Client: My target is a DUF211 domain-containing protein from Thermoprotei, and the site centres on a helical glutamate flanked by leucines. I have a nanobody to start from.

The target sequence: MIKRLVLDVLIPIKGPSIVDIAENLSRVKGVNAVNITVKEVDVETQNIIVVIEGENIDFGETRVLIEELGGVIHSVDQVVAGKKIVEVPREIYEEL

The starting nanobody: EVQLVESGGGLVQAGGSLRLSCVASGITVEDSALAWYRQPPGNERDWVATIGSKYTFYADSVKGRFTVSRDNAKNTLYLQMNSLEPEDTATYYCWDRRNKIWGQGTLVTVSS

Predicted starting complex, target first:
Amino acid sequence: MIKRLVLDVLIPIKGPSIVDIAENLSRVKGVNAVNITVKEVDVETQNIIVVIEGENIDFGETRVLIEELGGVIHSVDQVVAGKKIVEVPREIYEEL
Amino acid sequence: EVQLVESGGGLVQAGGSLRLSCVASGITVEDSALAWYRQPPGNERDWVATIGSKYTFYADSVKGRFTVSRDNAKNTLYLQMNSLEPEDTATYYCWDRRNKIWGQGTLVTVSS
């Protein structure tokens, strides 16, 4: 059961905004919260980080929805699955 | 060859309604994520709505007033526009993201 997804996504400047994307992702079954942060802006595109938390998040449905709203998923940077969220351990974090 | 043909535009008074049509060929509307965009005079194209596989998405400016639907038998996408405002004046376009095809557009003019 997926509880968190962290996605690196590219979106066009002309299309649904990060506000539109966040609001619509929040309506997906199993999603409790969405955070979208702009990482970089280019002339025609934005690179955004999409954080989704919830209960039993469907990655396939999430991917399709992002793509239907004009996004391209470059990478899945984090996945948290199971009964609870486990954060990156301090010792691993400090070595990064 | 993929083609999208919009129709149904015209002149309408504020508070009025119009239904736009986008007839598709070369793709199946049922299986496609299609969108409506609009270009106000002297401005760039703005996203209006997208009908996806499971959900329909709307820009905040049209939410509650506009409804997108499909007629799979006619292979047609509709945009029902209610409570029209002068700010809705634009050329409306149908968009197929997968094939990167635009329709020719249909002009909607909303008078006060």

Numbering runs sequentially along each chain, without an antibody scheme. How do they meet?

Consultant: That glutamate is the target's Glu68. The binder's Ser53, in CDR2, hydrogen bonds to it through both backbone and side chain. Also in CDR2, Lys54 and Tyr55 engage target Glu61, while Phe57 rests on target Asn24, Leu65 and Leu69. Framework Trp47 covers target Gly15, Pro16 and Asp20. All structures and outcomes here come from computation, not from an assay.

Client: With binder glycine 52 to alanine and tyrosine 55 to lysine, is it a stronger or weaker binder?

Consultant: Much weaker, in the prediction. Gly52 only grazes target Glu68, but Tyr55 lies against target Val28, Glu61 and Leu65 and hydrogen bonds to Glu61. Lysine could pair with that acid, yet lacks the ring's broad surface. No reliable pose emerges, so I cannot separate the changes.

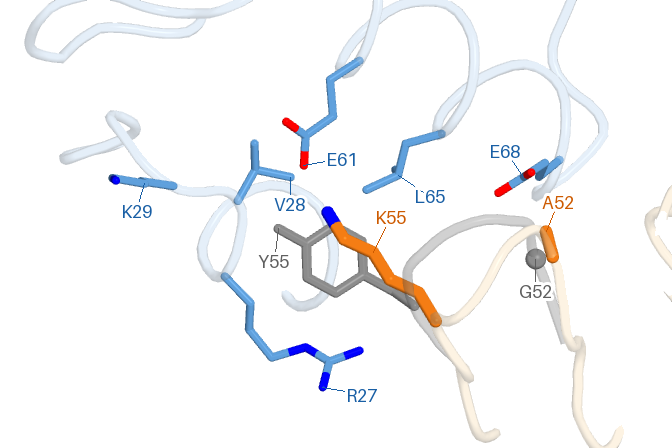
Tyrosine 55 to lysine and glycine 52 to alanine, overlaid on the earlier pose near Val28, Glu61, Leu65 and Glu68, with old side chains gray, new ones orange and target residues blue. Only one of the repeated predictions is pictured each time, with dashes for its possible hydrogen bonds; the text counts only contacts that most of the models share.

Client: After tyrosine 55 to proline and arginine 97 to tyrosine, how well does it bind?

Consultant: Probably far less well, and its placement is uncertain. Proline constrains the CDR2 backbone and cannot supply tyrosine's hydrogen bond. In CDR3, a stiff ring replaces the flexible arginine lying on target Gly70. Either could be costly.

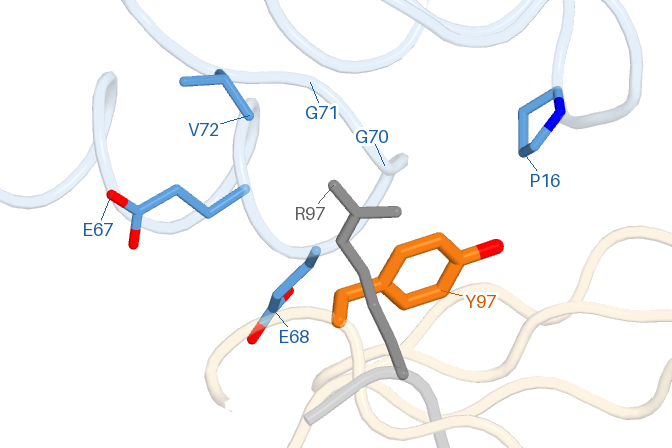
Arginine 97 to tyrosine, near target Glu67, Glu68 and Gly70.

Client: Would serine 53 to glycine help or hurt the interaction?

Consultant: It is predicted to hurt badly, leaving no trustworthy pose. Glycine removes the hydroxyl that bonds to target Glu68 and makes the loop more flexible. I infer that the starting design leans on that bond or on the loop's shape.

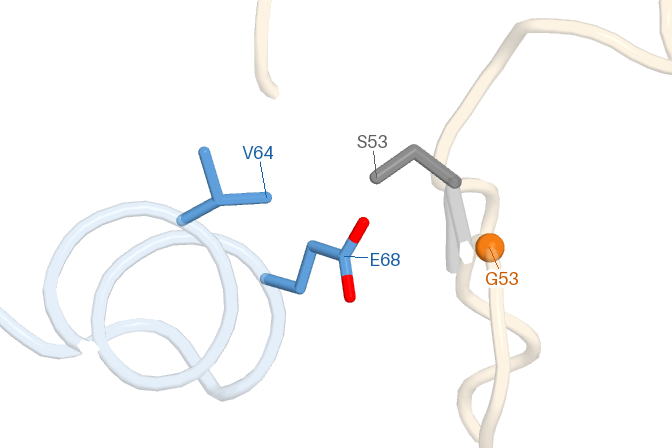
Serine 53 to glycine, beside target Val64 and Glu68.

Client: Would glycine 52 to arginine with arginine 97 to serine bind better or worse?

Consultant: Far worse, as modelled, with no settled pose. Arginine complements target Glu68 in charge, but a glycine's place may offer little room. Serine, meanwhile, may be too short to cover target Gly70 as Arg97 does.

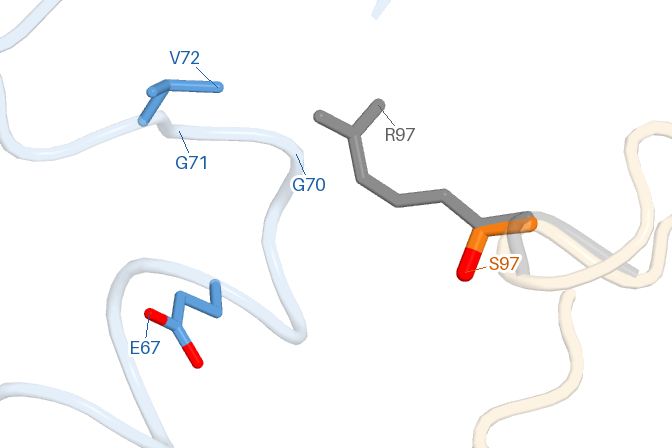
Arginine 97 to serine, overlaid on the earlier pose near target Glu67 and Gly70.

Client: What is the verdict on serine 53 to arginine with tyrosine 58 to phenylalanine: tighter, looser or the same?

Consultant: Much looser is the prediction. Tyr58 scarcely reaches target Asp20, whereas Ser53 bonds closely to Glu68, where a long arginine may fit poorly. Without a dependable pose, that remains a suspicion.

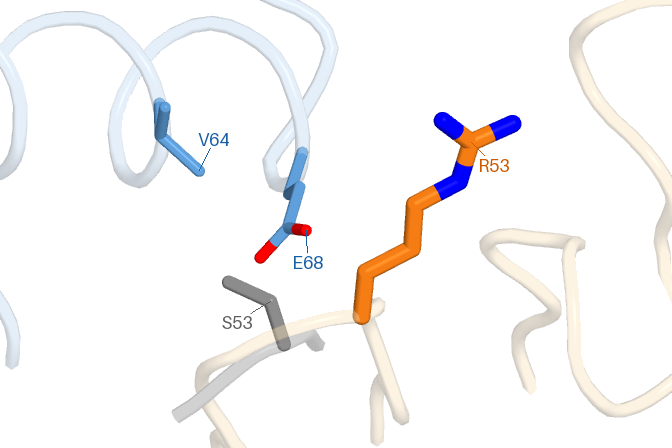
Serine 53 to arginine, beside target Val64 and Glu68.

Client: Is the phenylalanine 57 to glutamine variant stronger or weaker than the current lead?

Consultant: Predicted to be far weaker, with no convincing pose. The ring covers target Asn24, Leu65 and Leu69. A flexible, polar glutamine is a poor partner for two leucines, so this lone change suggests that their hydrophobic cover matters.

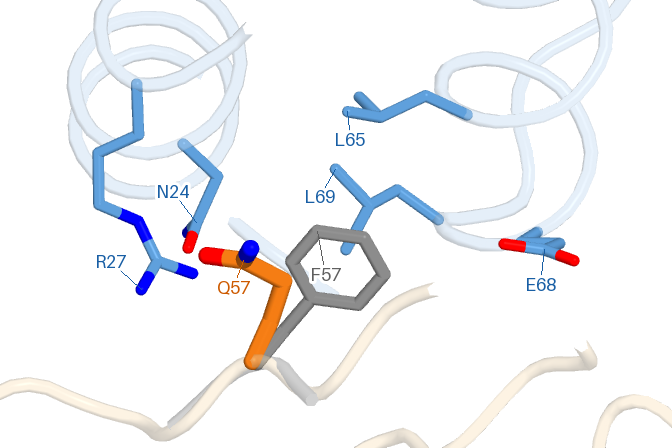
Phenylalanine 57 to glutamine, overlaid on the earlier pose near target Asn24, Leu65 and Leu69.

Client: How well does it bind after serine 53 to arginine and tyrosine 55 to arginine?

Consultant: Probably less well. Both add positive charge near target Glu68 and Glu61, but they give up the serine hydroxyl and the tyrosine ring. The pose is too uncertain to show whether either forms a salt bridge.

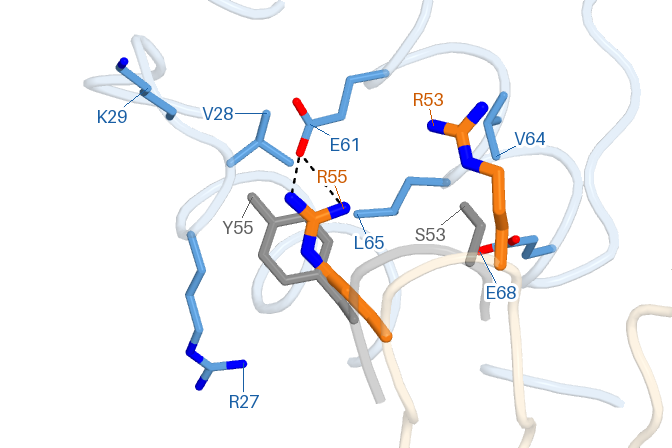
Serine 53 and tyrosine 55 to arginine, near target Glu61, Leu65 and Glu68.

Client: Would glycine 52 to asparagine with tyrosine 55 to glutamine help or hurt?

Consultant: Hurt, and heavily, by the prediction. Glutamine could still hydrogen bond to target Glu61 but offers Val28 and Leu65 less surface, and asparagine may crowd the loop near Glu68. No credible pose is available to test either idea.

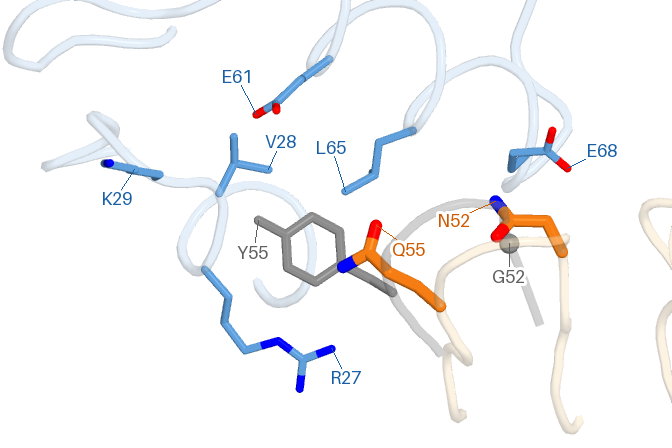
Glycine 52 to asparagine and tyrosine 55 to glutamine, near target Val28, Glu61 and Glu68.

Client: Would lysine 54 to glutamate with tyrosine 55 to asparagine bind better or worse?

Consultant: Far worse is expected, and the pose is unresolved. Both original residues hold target Glu61, Lys54 through a salt bridge. Glutamate would turn that attraction into repulsion, while asparagine may fall short of the tyrosine's contacts.

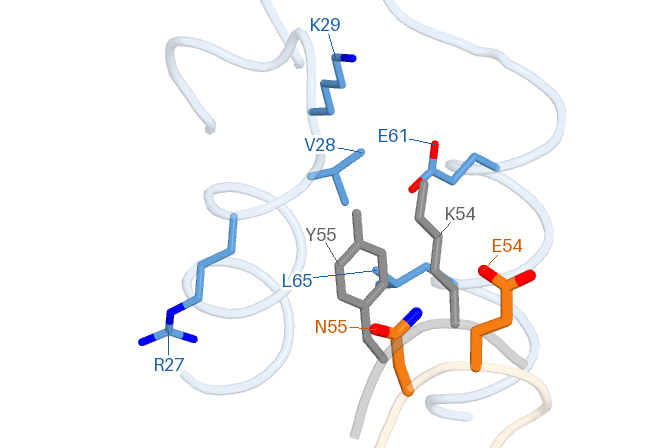
Lysine 54 to glutamate and tyrosine 55 to asparagine, near target Val28, Glu61 and Leu65.

Client: Tighter, looser or the same for lysine 54 to asparagine with phenylalanine 57 to tryptophan?

Consultant: Much looser, as computed. Asparagine cannot keep the salt bridge to target Glu61, and tryptophan may be too broad for the spot on Leu65 and Leu69. With no firm pose, neither can be singled out.

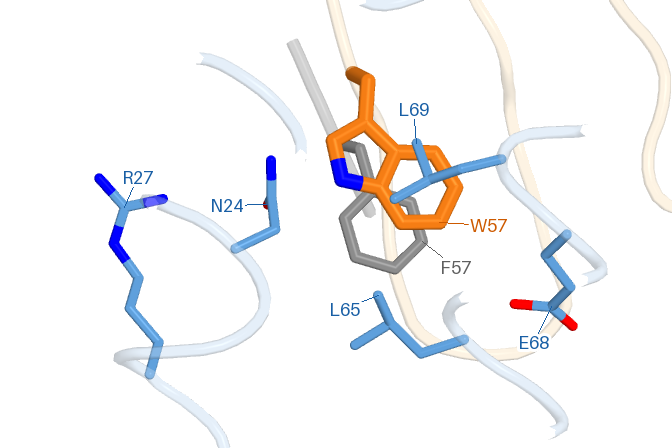
Phenylalanine 57 to tryptophan, near target Asn24, Leu65 and Leu69.

Client: Does glycine 52 to serine with serine 53 to aspartate make a stronger or weaker binder?

Consultant: A far weaker one in the prediction, with no reliable placement. Aspartate puts a negative charge where serine donates a hydrogen bond to target Glu68, so repulsion is plausible. Filling the glycine position may add to the cost.

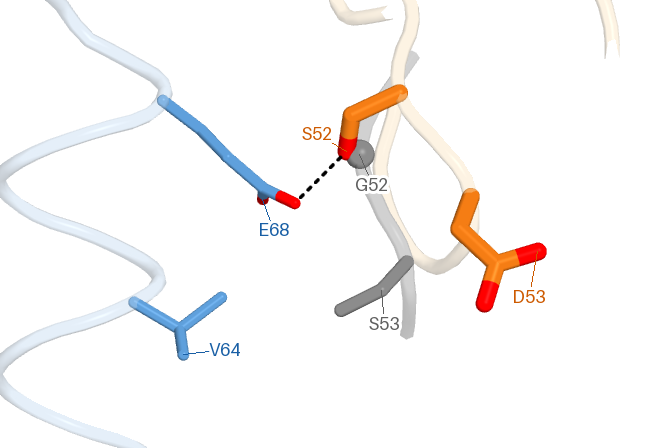
Glycine 52 to serine and serine 53 to aspartate, beside target Val64 and Glu68.

Client: After threonine 50 to serine and serine 53 to isoleucine, how well does it bind?

Consultant: Probably less well. CDR2 position 50 only brushes target Glu68 either way. Ile53 keeps the backbone bond to Glu68 but loses the side-chain one. Binder Lys54 shifts its packing from target Glu61 to Val64, and Tyr55 leaves target Val28. Framework Tyr37 gains packing and a hydrogen bond with target Lys14, apparently too little to compensate.

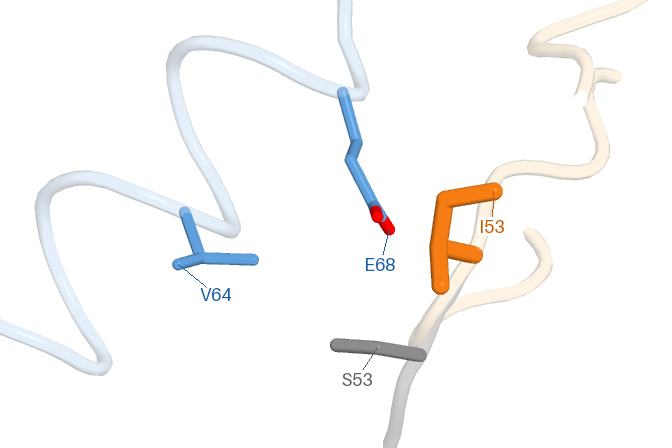
Serine 53 to isoleucine, beside target Val64 and Glu68.

Client: Would tyrosine 55 to serine with alanine 59 to glycine help or hurt?

Consultant: The prediction says hurt, and leaves the pose in doubt. Serine keeps a hydroxyl but lacks tyrosine's reach toward target Val28, Glu61 and Leu65. Ala59 hardly meets target Asp20, though glycine there could loosen the backbone.

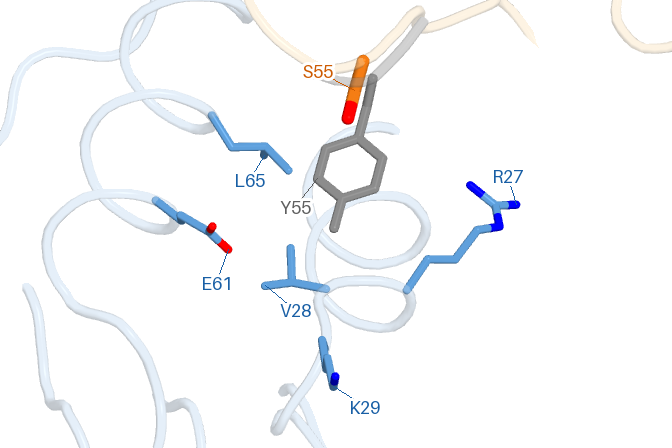
Tyrosine 55 to serine, near target Val28, Glu61 and Leu65.

Client: Would alanine 33 to glutamate with threonine 56 to leucine bind better or worse?

Consultant: Worse, as modelled, with no clear pose. Ala33 in CDR1 sits against target Glu68, so glutamate would bring like charges together. Thr56 bonds to target Arg27 through its backbone, which leucine could in principle also do. I suspect the charge, but it is not isolated.

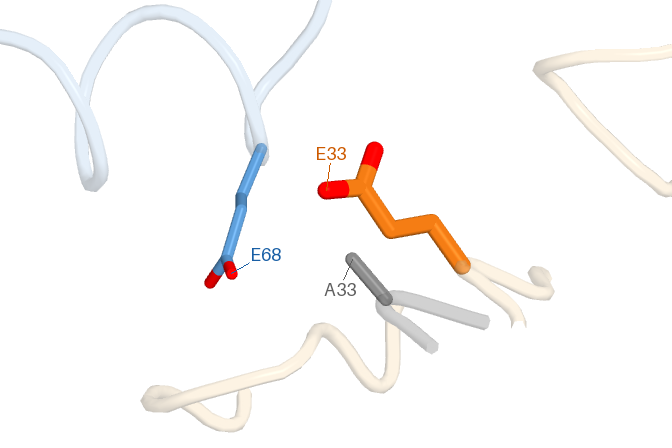
Alanine 33 to glutamate, beside target Glu68.

Client: What is the verdict on phenylalanine 57 to tyrosine with arginine 97 to glutamine?

Consultant: Predicted tighter, and this becomes the current lead. Tyr57 keeps the ring on target Asn24, Leu65 and Leu69, and adds packing and a hydrogen bond with Glu68. Gln97 trades contact with target Gly70 for hydrogen bonds to the backbone of Glu67 and Glu68, at the helix end. Binder Tyr55 slips off target Val28 and Leu65. Both changes add plausible bonds, so neither gets sole credit.

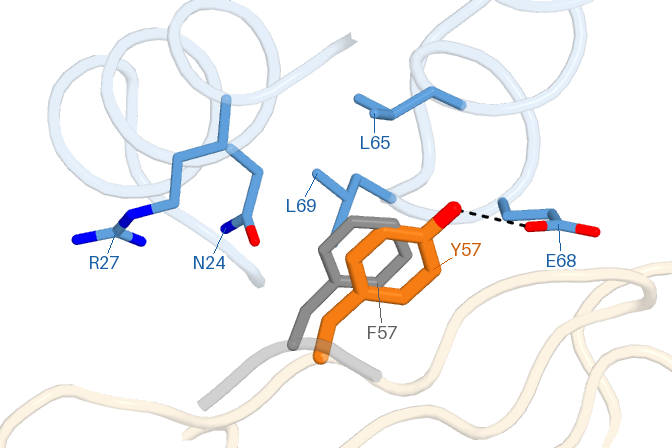
Phenylalanine 57 to tyrosine, near target Asn24, Leu65, Glu68 and Leu69.

Client: Is the alanine 33 to isoleucine variant stronger or weaker than the current lead?

Consultant: Stronger, in the prediction, so Ile33 is carried forward with Tyr57 and Gln97. In the design it replaces, Ala33 makes only glancing contact with target Glu68. Isoleucine presses against that residue, probably filling a gap without adding charge. Even a glutamate has a nonpolar stem to lean on.

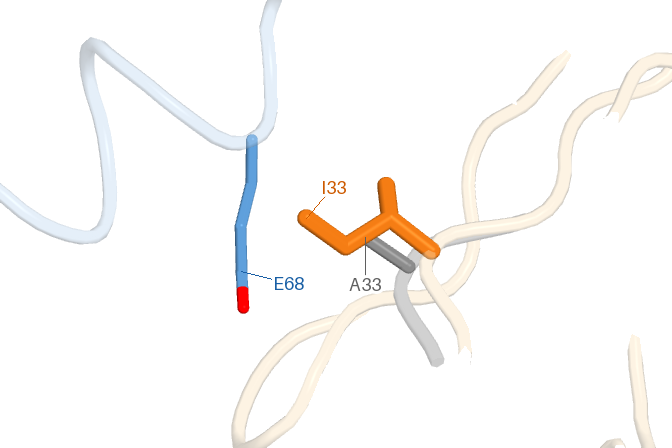
Alanine 33 to isoleucine, beside target Glu68.

Client: How well does it bind after serine 53 to leucine and tyrosine 55 to tryptophan?

Consultant: Probably far less well, and the binder shifts. Leu53 touches target Glu67 in place of serine's bonds to Glu68. Position 55 abandons target Glu61, with the tryptophan landing on Pro12, Gly15, Pro16, Leu69 and Gly70 and bonding to the Glu68 backbone. These new contacts apparently cannot replace the old arrangement.

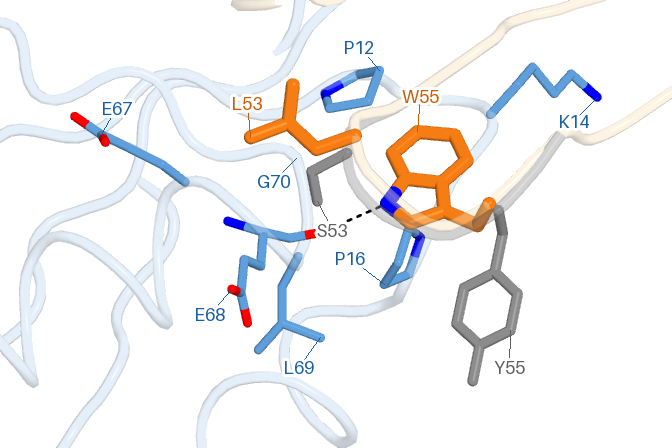
Serine 53 to leucine and tyrosine 55 to tryptophan, with the old binder overlaid on the new pose near target Pro16, Glu67 and Glu68.

Client: Would serine 53 to glycine help or hurt in the current lead?

Consultant: It is expected to hurt. The backbone bond to target Glu68 survives, but the hydroxyl's bond goes, which likely explains the loss. The penalty is milder than in the starting design, perhaps because Ile33, Tyr57 and Gln97 now also hold Glu68.

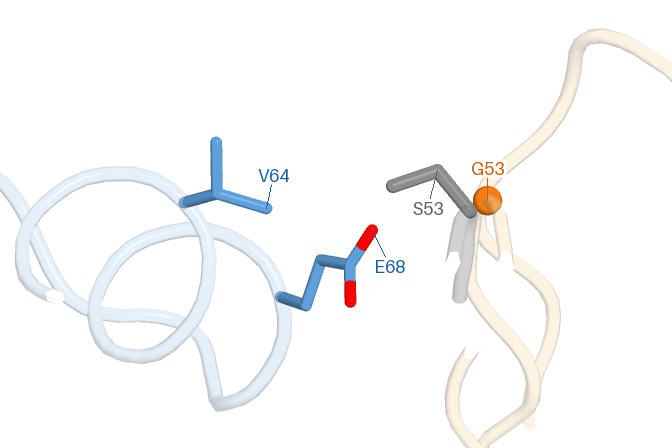
Serine 53 to glycine in the current lead, beside target Val64 and Glu68.

Client: Would serine 53 to glycine with tyrosine 55 to arginine bind better or worse?

Consultant: Better, as predicted, making this candidate the current lead. Gly53 again keeps only the backbone bond to target Glu68. Arg55 lies against target Glu61 and replaces tyrosine's hydrogen bond with a salt bridge. Binder Ile33 and Arg98 also gain packing and a salt bridge, respectively, with target Glu67. Since glycine alone is unfavorable, arginine supplies the gain in this setting. It did not rescue the earlier Arg53 candidate, so its neighbors probably matter.

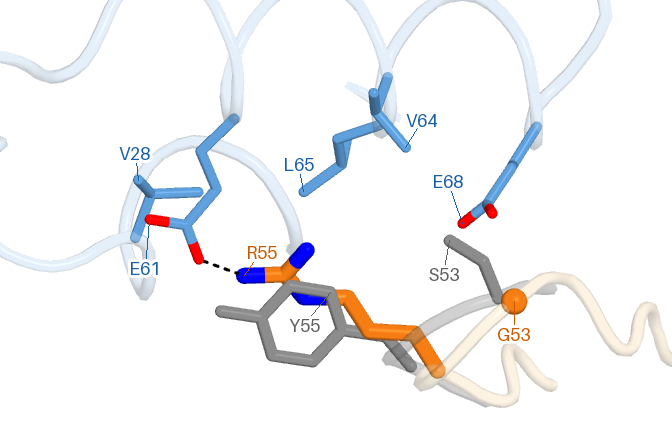
Serine 53 to glycine and tyrosine 55 to arginine, near target Glu61, Val64 and Glu68.

Client: Which design is best overall?

Consultant: That one, carrying Ile33, Gly53, Arg55, Tyr57 and Gln97. It is predicted to bind far better than the start, with a confidently modelled interface.

Its sequence: EVQLVESGGGLVQAGGSLRLSCVASGITVEDSILAWYRQPPGNERDWVATIGGKRTYYADSVKGRFTVSRDNAKNTLYLQMNSLEPEDTATYYCWDQRNKIWGQGTLVTVSS

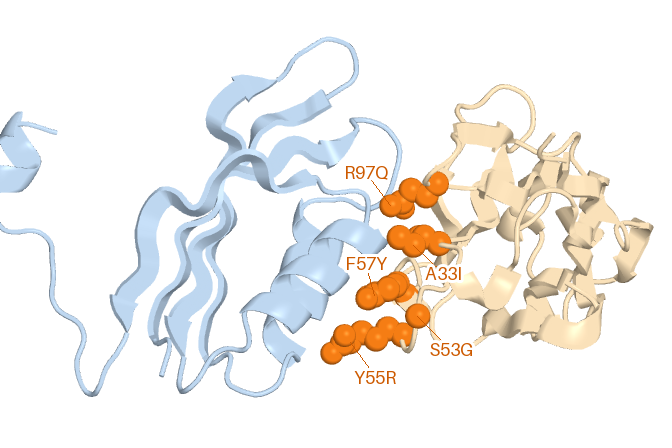
The final complex, with the target pale blue, the binder pale orange and side chains that differ from the start as orange spheres.

Client: What does this target want from a binder?

Consultant: The predictions favor surrounding target Glu68 with uncharged partners: a branched hydrophobic residue at binder position 33, a small residue at 53 that bonds through its backbone, and tyrosine at 57, whose ring also covers target Leu65 and Leu69. Glutamine at 97 suits the backbone at the helix end, and Trp47 covers the target's Gly15 and Pro16 loop. Positive charge fits on the flanks, with Arg55 at target Glu61 and Arg98 at Glu67, although Arg55 gains only in the design that also has Gly53.

They disfavor losing the ring at 57 and, judging from paired changes, acids at 33, 53 or 54, bulk at 53, or replacing Gly52. Binder Asp60 still sits near target Asp20 and Glu23, and binder Lys63 is now near target Arg27. Whether relieving those like charges would help remains untested.